The binder covers a surface of helix and strand on a YCII-related domain-containing protein from Bacteroidota, where aromatic and aliphatic side chains lie among charged ones. The binder is a nanobody, numbered sequentially along its chain rather than by an antibody scheme. All structures and outcomes here are computed, with the effect of each replacement inferred from a predicted complex rather than measured.

Target sequence: MHFILTYNTVDRFNDRKMRFRKEHLELVREYYDTGILIMGGALLEPNDVAVLIFKCESPREVEQFITSDPYYKNGLINSFDIRPWSVAIGGKSAPN

Starting design: EVQLVESGGGLVQAGGSLRLSCVASGITLSRLSNAWYRQPPGNERDWVATILNNVPFYADSVKGRFTVSRDNAKNTLYLQMNSLEPEDTATYYCWDLVNRIWGQGTLVTVSS

The two are predicted to dock like this:
């Protein structure tokens, strides 16, 4: 099962995230190393949306990531959305 | 003034059923993700069920026995619990992810 997490970030996010960046990357690495978070990045032009792709059995793992994320905990995320995603191609699983 | 209030807990015999309700006041339930958690006596709070954009998800221990639903008109989250077992004994909590709030909890006790 896959989920897409979309973060809409606050104004001046790149400046404001600096003091939380180390803790955030530690969380990201933990989830990546366990195979739950498989890809993550930010949209460009503008740079105001982050997209994270999860492979897990339920939205619980995604929600635990969000609530543990120092970016979310410290008010740097204006809003977020979680969508279950039917993968047709890519990742480590067979297509469709 | 913003709160989630659970109700419907109580004492029930094994094999019985209960329906829990969680009514939001002062806010509208986010409709993105609403969940039920439970805390058995002396243990950590465990995930039970989530409704994410009207799609339900369940912990393995409750699949086929519990049903989560949301009535948007009544601003209420439900948990229908069937075929209850003593291991289901816990305080049940309602959670709204977007608004970052927990309910106060409702106690469910399942006797053998």
């Amino acid at each position: 099962m896959h989920f897409i997490l979309t973060y809409n970030t606050v104004d001046r996010f790149n400046d404001r995230k600096m003091r939380f960046r180390k803790e955030h990357l530690e969380l990201v690495r933990e989830y990546y190393d366990t195979g739950i978070l498989i890809m993550g990045g930010a949209l460009l032009e503008p740079n105001d949306v982050a997209v994270l792709i999860f492979k897990c059995e339920s939205p619980r793992e995604v929600e635990q990531f969000i609530t543990s994320d120092p970016y979310y905990k410290n008010g740097l995320i204006n809003s977020f959305d979680i969508r279950p995603w039917s993968v047709a191609i890519g990742g480590k699983s067979a297509p469709n | 003034e913003v709160q989630l209030v659970e109700s419907g807990g109580g004492l029930v015999q094994a094999g019985g059923s209960l329906r829990l309700s969680c009514v939001a006041s002062g806010i509208t339930l986010s409709r993105l993700s609403n969940a039920w958690y439970r805390q058995p006596p002396g243990n950590e709070r465990d995930w039970v069920a989530t409704i994410l954009n009207n799609v339900p998800f369940y912990a393995d221990s409750v699949k086929g026995r519990f049903t989560v639903s949301r009535d948007n008109a009544k601003n209420t989250l439900y948990l229908q619990m069937n075929s209850l077992e003593p291991e289901d004994t816990a305080t049940y909590y309602c959670w709204d992810l977007v608004n970052r709030i927990w309910g106060q909890g409702t106690l469910v006790t399942v006797s053998s």

The starting design, which serves as the first lead, meets target Pro59 and Phe3 with CDR2, and target Phe80 and Glu63 with CDR1 and CDR3.

## Candidate 1: positions 32, 52 and 97

With phenylalanine in place of Leu32 (CDR1), tyrosine in place of Leu52 (CDR2) and phenylalanine in place of Leu97 (CDR3), the nanobody is predicted to bind far worse. All three leucines lie against the target, Leu32 and Leu97 both touching its Phe80. The rings may crowd the interface, but the model finds no reliable placement, and no single replacement can be blamed.

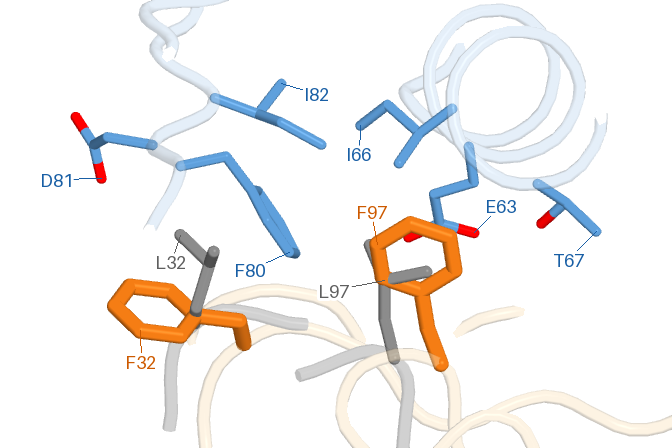
Phenylalanines in place of Leu32 and Leu97 near target Glu63, Phe80 and Asp81, with old side chains gray, new ones orange and target residues blue. Here and below, any dashes link polar atoms that lie close in one sampled model; a bond that most other predictions lack is treated as absent in the text.

## Candidate 2: position 100

Asparagine in place of Arg100, in CDR3, makes predicted binding stronger. Arginine packs against target Tyr72 and hydrogen-bonds to it, whereas asparagine only grazes Tyr72 and Thr67. Binder Trp95, however, now rests on target Glu63 and Thr67, so the shorter side chain may let it settle against the helix. This candidate becomes the current lead.

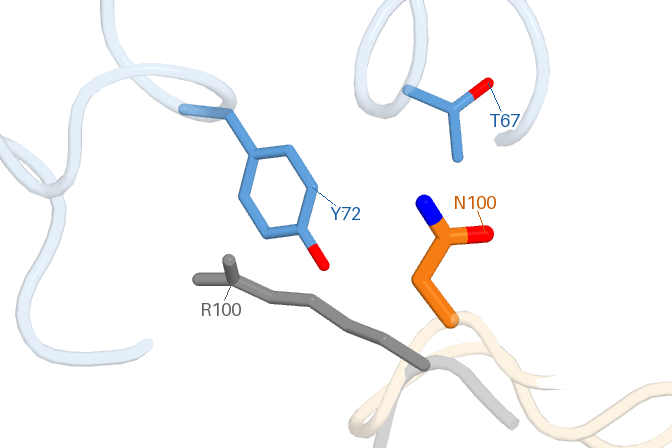
Asparagine in place of Arg100, with target Thr67 and Tyr72.

## Candidate 3: positions 57 and 97

Glutamine in place of Phe57 (CDR2) and glycine in place of Leu97 leave the design far less likely to bind, by the model. In the lead, Phe57 covers target Met1, Phe3, Ser58 and Pro59, while Leu97 meets target Glu63 and Phe80. No dependable complex emerges, plausibly because two nonpolar contacts go at once.

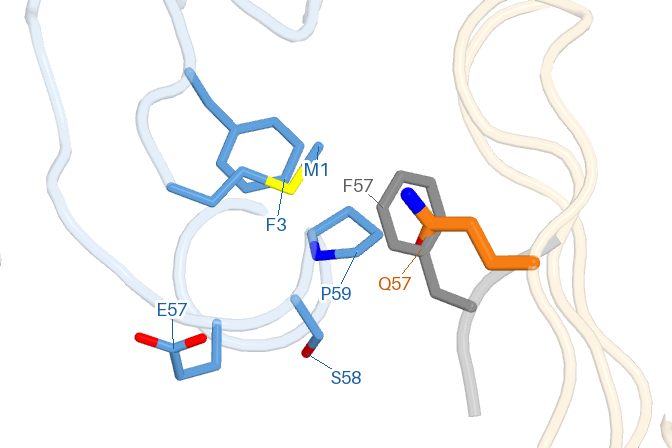
Glutamine in place of Phe57, with target Met1, Phe3, Ser58 and Pro59.

## Candidate 4: position 97

Phenylalanine in place of Leu97, on its own, is predicted to bind worse. The ring keeps target Glu63 and Phe80 and adds Ile66 and Thr67, and CDR2 reaches target Pro84. However, binder Trp95 loses target Thr67, and binder Phe57 loses target Ser58. In this setting the ring may compete with Trp95 for the helix, and leucine stays.

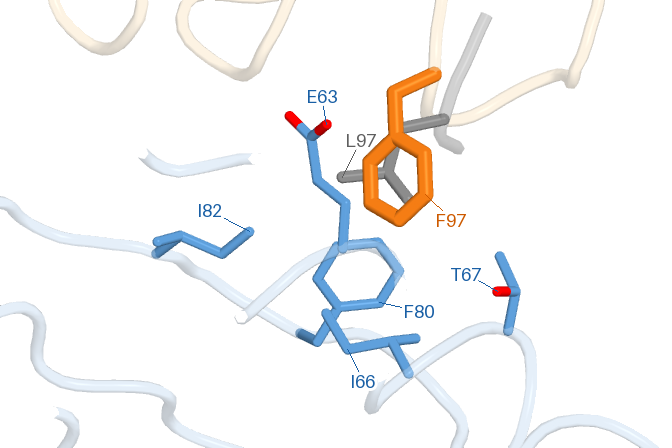
Phenylalanine in place of Leu97, with target Glu63, Ile66, Thr67 and Phe80.

## Candidate 5: position 97

Predicted binding is weaker with valine in place of Leu97. Valine still touches target Glu63 and Phe80, and binder Thr50 gains a hydrogen bond to that glutamate, but binder Leu52 parts from target Pro59. The shorter side chain may fill the space less well and shift the packing nearby.

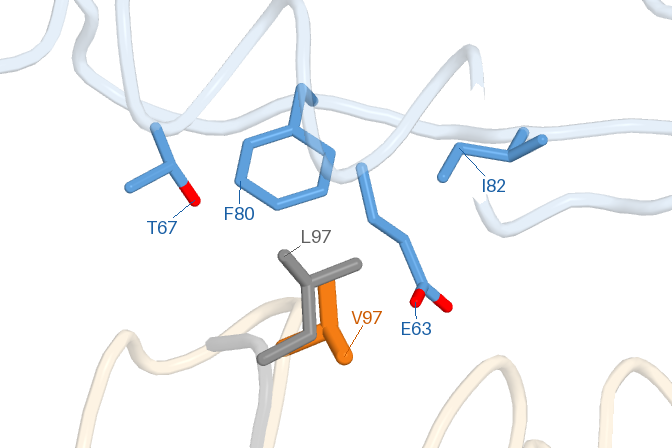
Valine in place of Leu97, with target Glu63 and Phe80.

## Candidate 6: positions 33, 57 and 98

With glutamine in place of Ser33 (CDR1), tryptophan in place of Phe57 and glycine in place of Val98 (CDR3), the design is more likely to bind, by the model. Serine hydrogen-bonds to target Glu63, whereas the longer glutamine bonds to the target backbone at Phe80 and Ile82 and lies against Asp81. Binder Tyr37 and Thr50 take over as partners of Glu63.

Tryptophan covers the same patch as phenylalanine with a broader ring, and glycine gives up only a marginal contact. Binder Leu32 and Asn53 lose their hold on the target strand. The credit cannot be divided, and all three replacements enter the current lead.

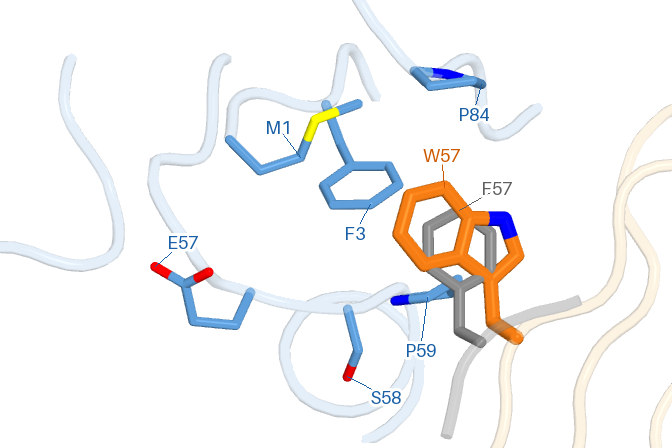
Tryptophan in place of Phe57, with target Met1, Phe3, Ser58 and Pro59.

## Candidate 7: positions 33, 53 and 57

A candidate with isoleucine in place of Gln33, tyrosine in place of Asn53 (CDR2) and methionine in place of Trp57 is predicted to bind far worse. Its position on the target is unresolved. Asn53 has no steady contact to lose, but isoleucine cannot make the side-chain hydrogen bonds of glutamine, and methionine offers no ring to target Phe3 and Pro59. Either loss could contribute.

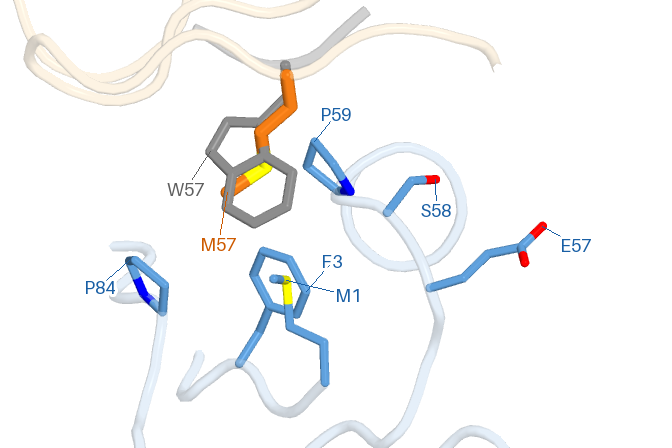
Methionine in place of Trp57, with target Met1, Phe3 and Pro59.

## Candidate 8: position 52

Threonine in place of Leu52 makes predicted binding much weaker. Leucine sits among target Phe3, Pro59 and Ile82, while the shorter, polar threonine loses Phe3 and only brushes Pro59, Ile82 and Pro84. Binder Asn100 gains target Phe80, and binder Gln33 loses its bond to that residue's backbone. The hydrophobic patch probably needs the reach of leucine.

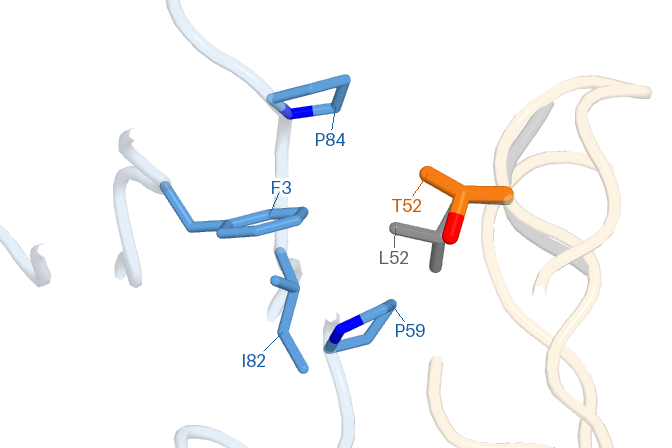
Threonine in place of Leu52, with target Phe3, Pro59, Ile82 and Pro84.

## Candidate 9: position 55

With proline in place of Val55, in CDR2, the nanobody is far less likely to bind, by the model. Neither residue touches the target steadily. Binder Gln33 trades its bond to the target Phe80 backbone for one to Asp81, which hardly explains so large a drop. Proline restricts the backbone and may distort the loop that carries Leu52 and Trp57.

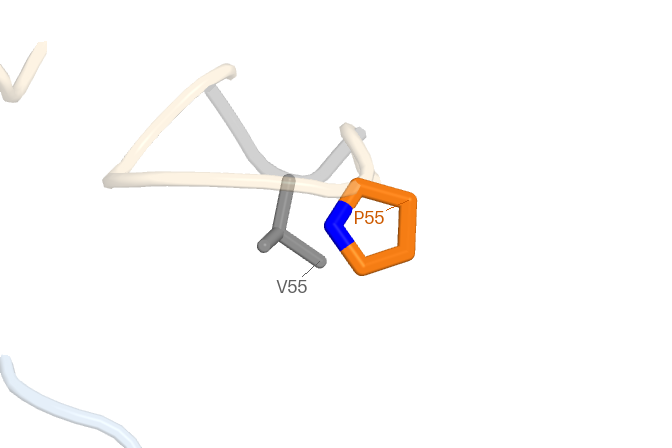
Proline in place of Val55, with no target residue close enough to be drawn.

## Candidate 10: positions 53, 97 and 100

Methionine in place of Asn53, aspartate in place of Leu97 and threonine in place of Asn100 give far weaker predicted binding. The model settles on no clear arrangement. Aspartate would put a negative charge beside target Glu63 and Phe80, and threonine may disturb the hydrogen bond that Asn100 now makes to target Tyr72.

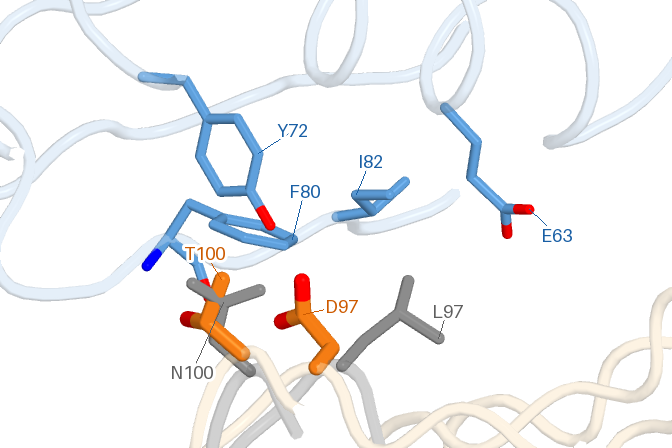
Aspartate in place of Leu97 and threonine in place of Asn100, laid onto the earlier design's pose, with target Glu63, Tyr72 and Phe80.

## Candidate 11: positions 33, 35 and 97

With leucine in place of Gln33, glycine in place of Ala35 (CDR1) and asparagine in place of Leu97, the design is predicted to bind much worse. Ala35 only skims target Glu63. The other replacements remove a hydrogen-bonding group from the target strand and put a polar one against target Phe80. Both look like mismatches, though there is no trustworthy complex to confirm it.

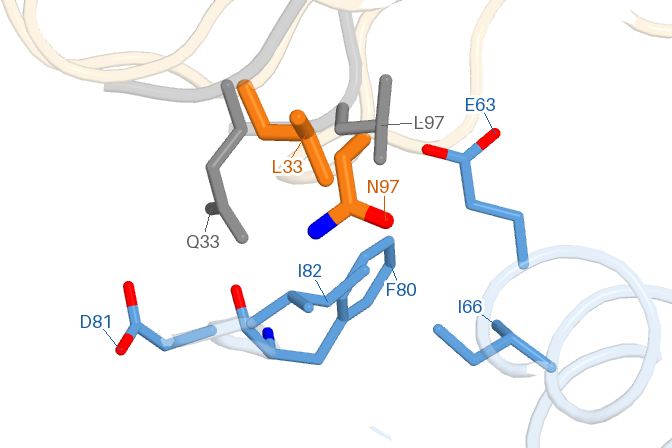
Leucine in place of Gln33 and asparagine in place of Leu97, laid onto the earlier design's pose, with target Glu63, Phe80 and Ile82.

## Candidate 12: position 52

Arginine in place of Leu52 is far less likely to bind, by the model, which cannot place this candidate with confidence. A long, charged side chain probably suits target Phe3, Pro59 and Ile82 poorly. Together with the threonine result, this points to a need for a nonpolar residue of moderate size.

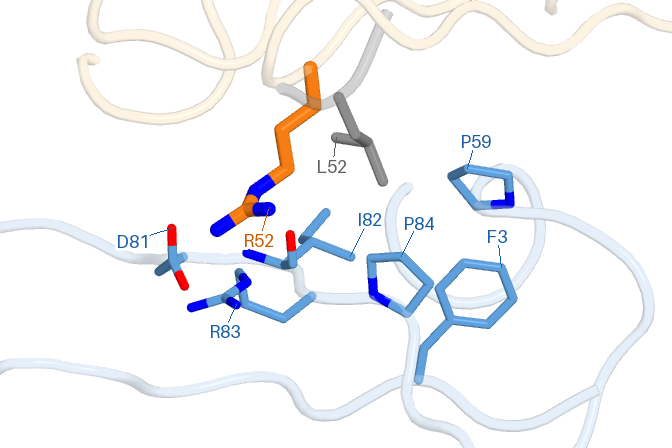
Arginine in place of Leu52, laid onto the earlier design's pose, with target Phe3, Pro59 and Ile82.

## Candidate 13: positions 50, 52 and 97

Predicted binding is far weaker with isoleucine in place of Thr50 (CDR2), alanine in place of Leu52 and proline in place of Leu97. No stable placement is found. Isoleucine lacks the hydroxyl that bonds to target Glu63, alanine would leave the patch around target Phe3 underfilled, and proline may bend CDR3. Their effects cannot be separated.

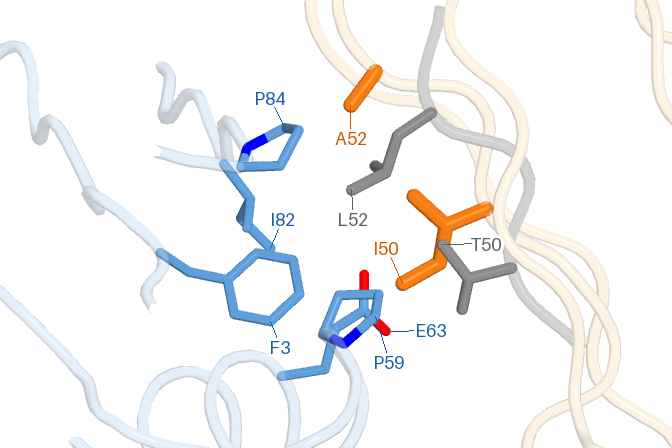
Isoleucine in place of Thr50 and alanine in place of Leu52, with target Phe3, Pro59, Glu63 and Ile82.

## Candidate 14: positions 34 and 57

Threonine in place of Asn34 (CDR1), with phenylalanine in place of Trp57, is predicted to bind worse. Position 34 has no steady target contact before or after. Phenylalanine keeps target Met1, Phe3 and Pro59 but loses Ser58, and binder Gln33 again shifts from the target Phe80 backbone to Asp81. The broader tryptophan may be preferable, although threonine could also contribute.

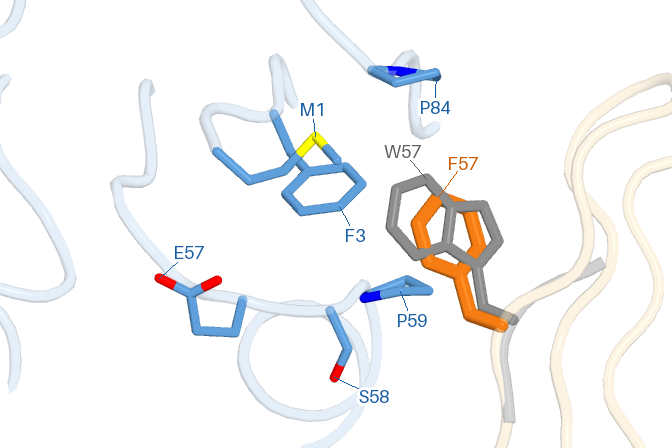
Phenylalanine in place of Trp57, with target Met1, Phe3, Ser58 and Pro59.

## Candidate 15: positions 53 and 97

Aspartate in place of Asn53 and arginine in place of Leu97 make the nanobody much less likely to bind, by the model. The resulting complex is too uncertain to read. Arginine could in principle pair with target Glu63, but it would also bring charge against target Phe80, where leucine offers a nonpolar surface. An effect of the aspartate cannot be excluded.

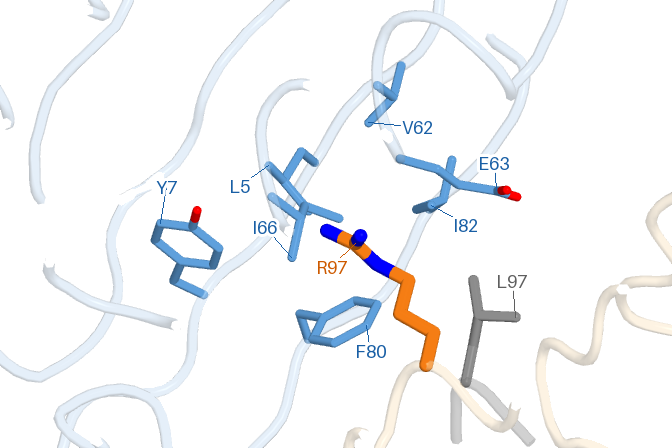
Arginine in place of Leu97, laid onto the earlier design's pose, with target Glu63, Ile66, Phe80 and Ile82.

## Candidate 16: positions 29 and 97

With phenylalanine in place of Leu29 (CDR1) and phenylalanine in place of Leu97, predicted binding is stronger. Phe97 keeps target Glu63 and Phe80, adds Ile82, and forms a backbone-to-backbone hydrogen bond with Phe80. Binder Trp95 gains target Tyr72, binder Gln33 moves from the target Phe80 backbone to Asp81, and binder Trp47 loses target Ser58.

The ring at 97 now reaches along the strand, whereas in candidate 4 it extends toward the helix. The replacements from candidate 6 may allow this, or Phe29 may act indirectly, since it has no steady target contact. Both phenylalanines join the current lead.

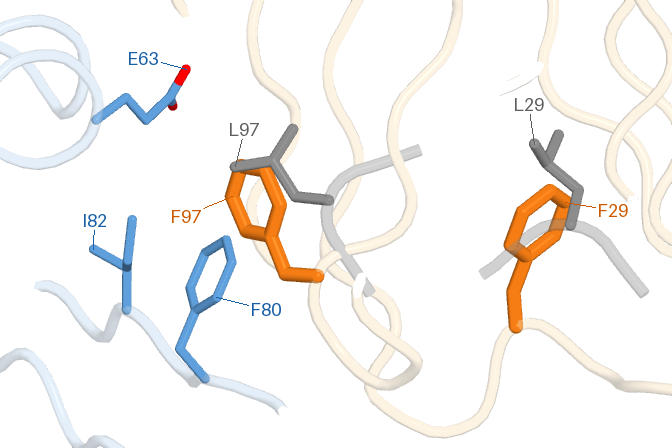
Phenylalanines in place of Leu29 and Leu97, with target Glu63, Phe80 and Ile82.

## Candidate 17: positions 50 and 98

Isoleucine in place of Thr50 and tryptophan in place of Gly98 are predicted to bind far worse, with no credible pose. Isoleucine again removes a hydrogen bond to target Glu63. Tryptophan adds considerable bulk where glycine only just meets target Ser79 and Phe80. Either could be responsible.

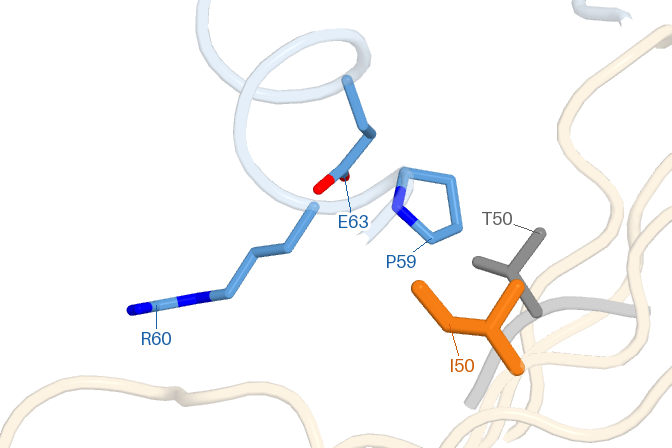
Isoleucine in place of Thr50, with target Pro59, Arg60 and Glu63.

## The final design

Candidate 16 is the best overall. It carries Phe29, Gln33, Trp57, Phe97, Gly98 and Asn100, has a confidently modelled interface, and is predicted to bind far better than the starting design.

Final sequence: EVQLVESGGGLVQAGGSLRLSCVASGITFSRLQNAWYRQPPGNERDWVATILNNVPWYADSVKGRFTVSRDNAKNTLYLQMNSLEPEDTATYYCWDFGNNIWGQGTLVTVSS

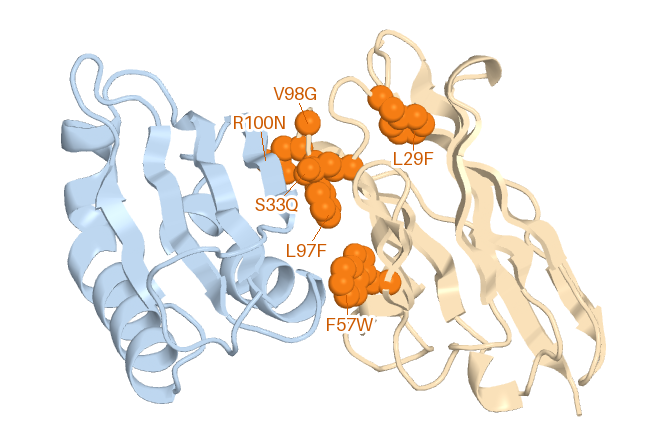
The final complex, with the target pale blue, the binder pale orange and side chains that differ from the start as orange spheres.

The predictions favor nonpolar cover over two parts of this target. Around target Phe3 and Pro59, they favor leucine at binder position 52 and a large aromatic residue at 57. Around target Phe80, they favor Trp95 and a substantial hydrophobic residue at 97, where phenylalanine improves on leucine only alongside other replacements.

Polar side chains complete the modelled interface. Binder Gln33 bonds to target Asp81 and the Ile82 backbone, binder Tyr37 and Thr50 to target Glu63, and binder Asn100 and Trp102 to target Tyr72.

The predictions argue against threonine or arginine at 52, proline at 55, valine at 97 and a return to arginine at 100. On the weaker evidence of combined replacements, they also disfavor charged or polar residues at 97, bulk at 98, and the loss of hydrogen-bonding groups at 33 and 50.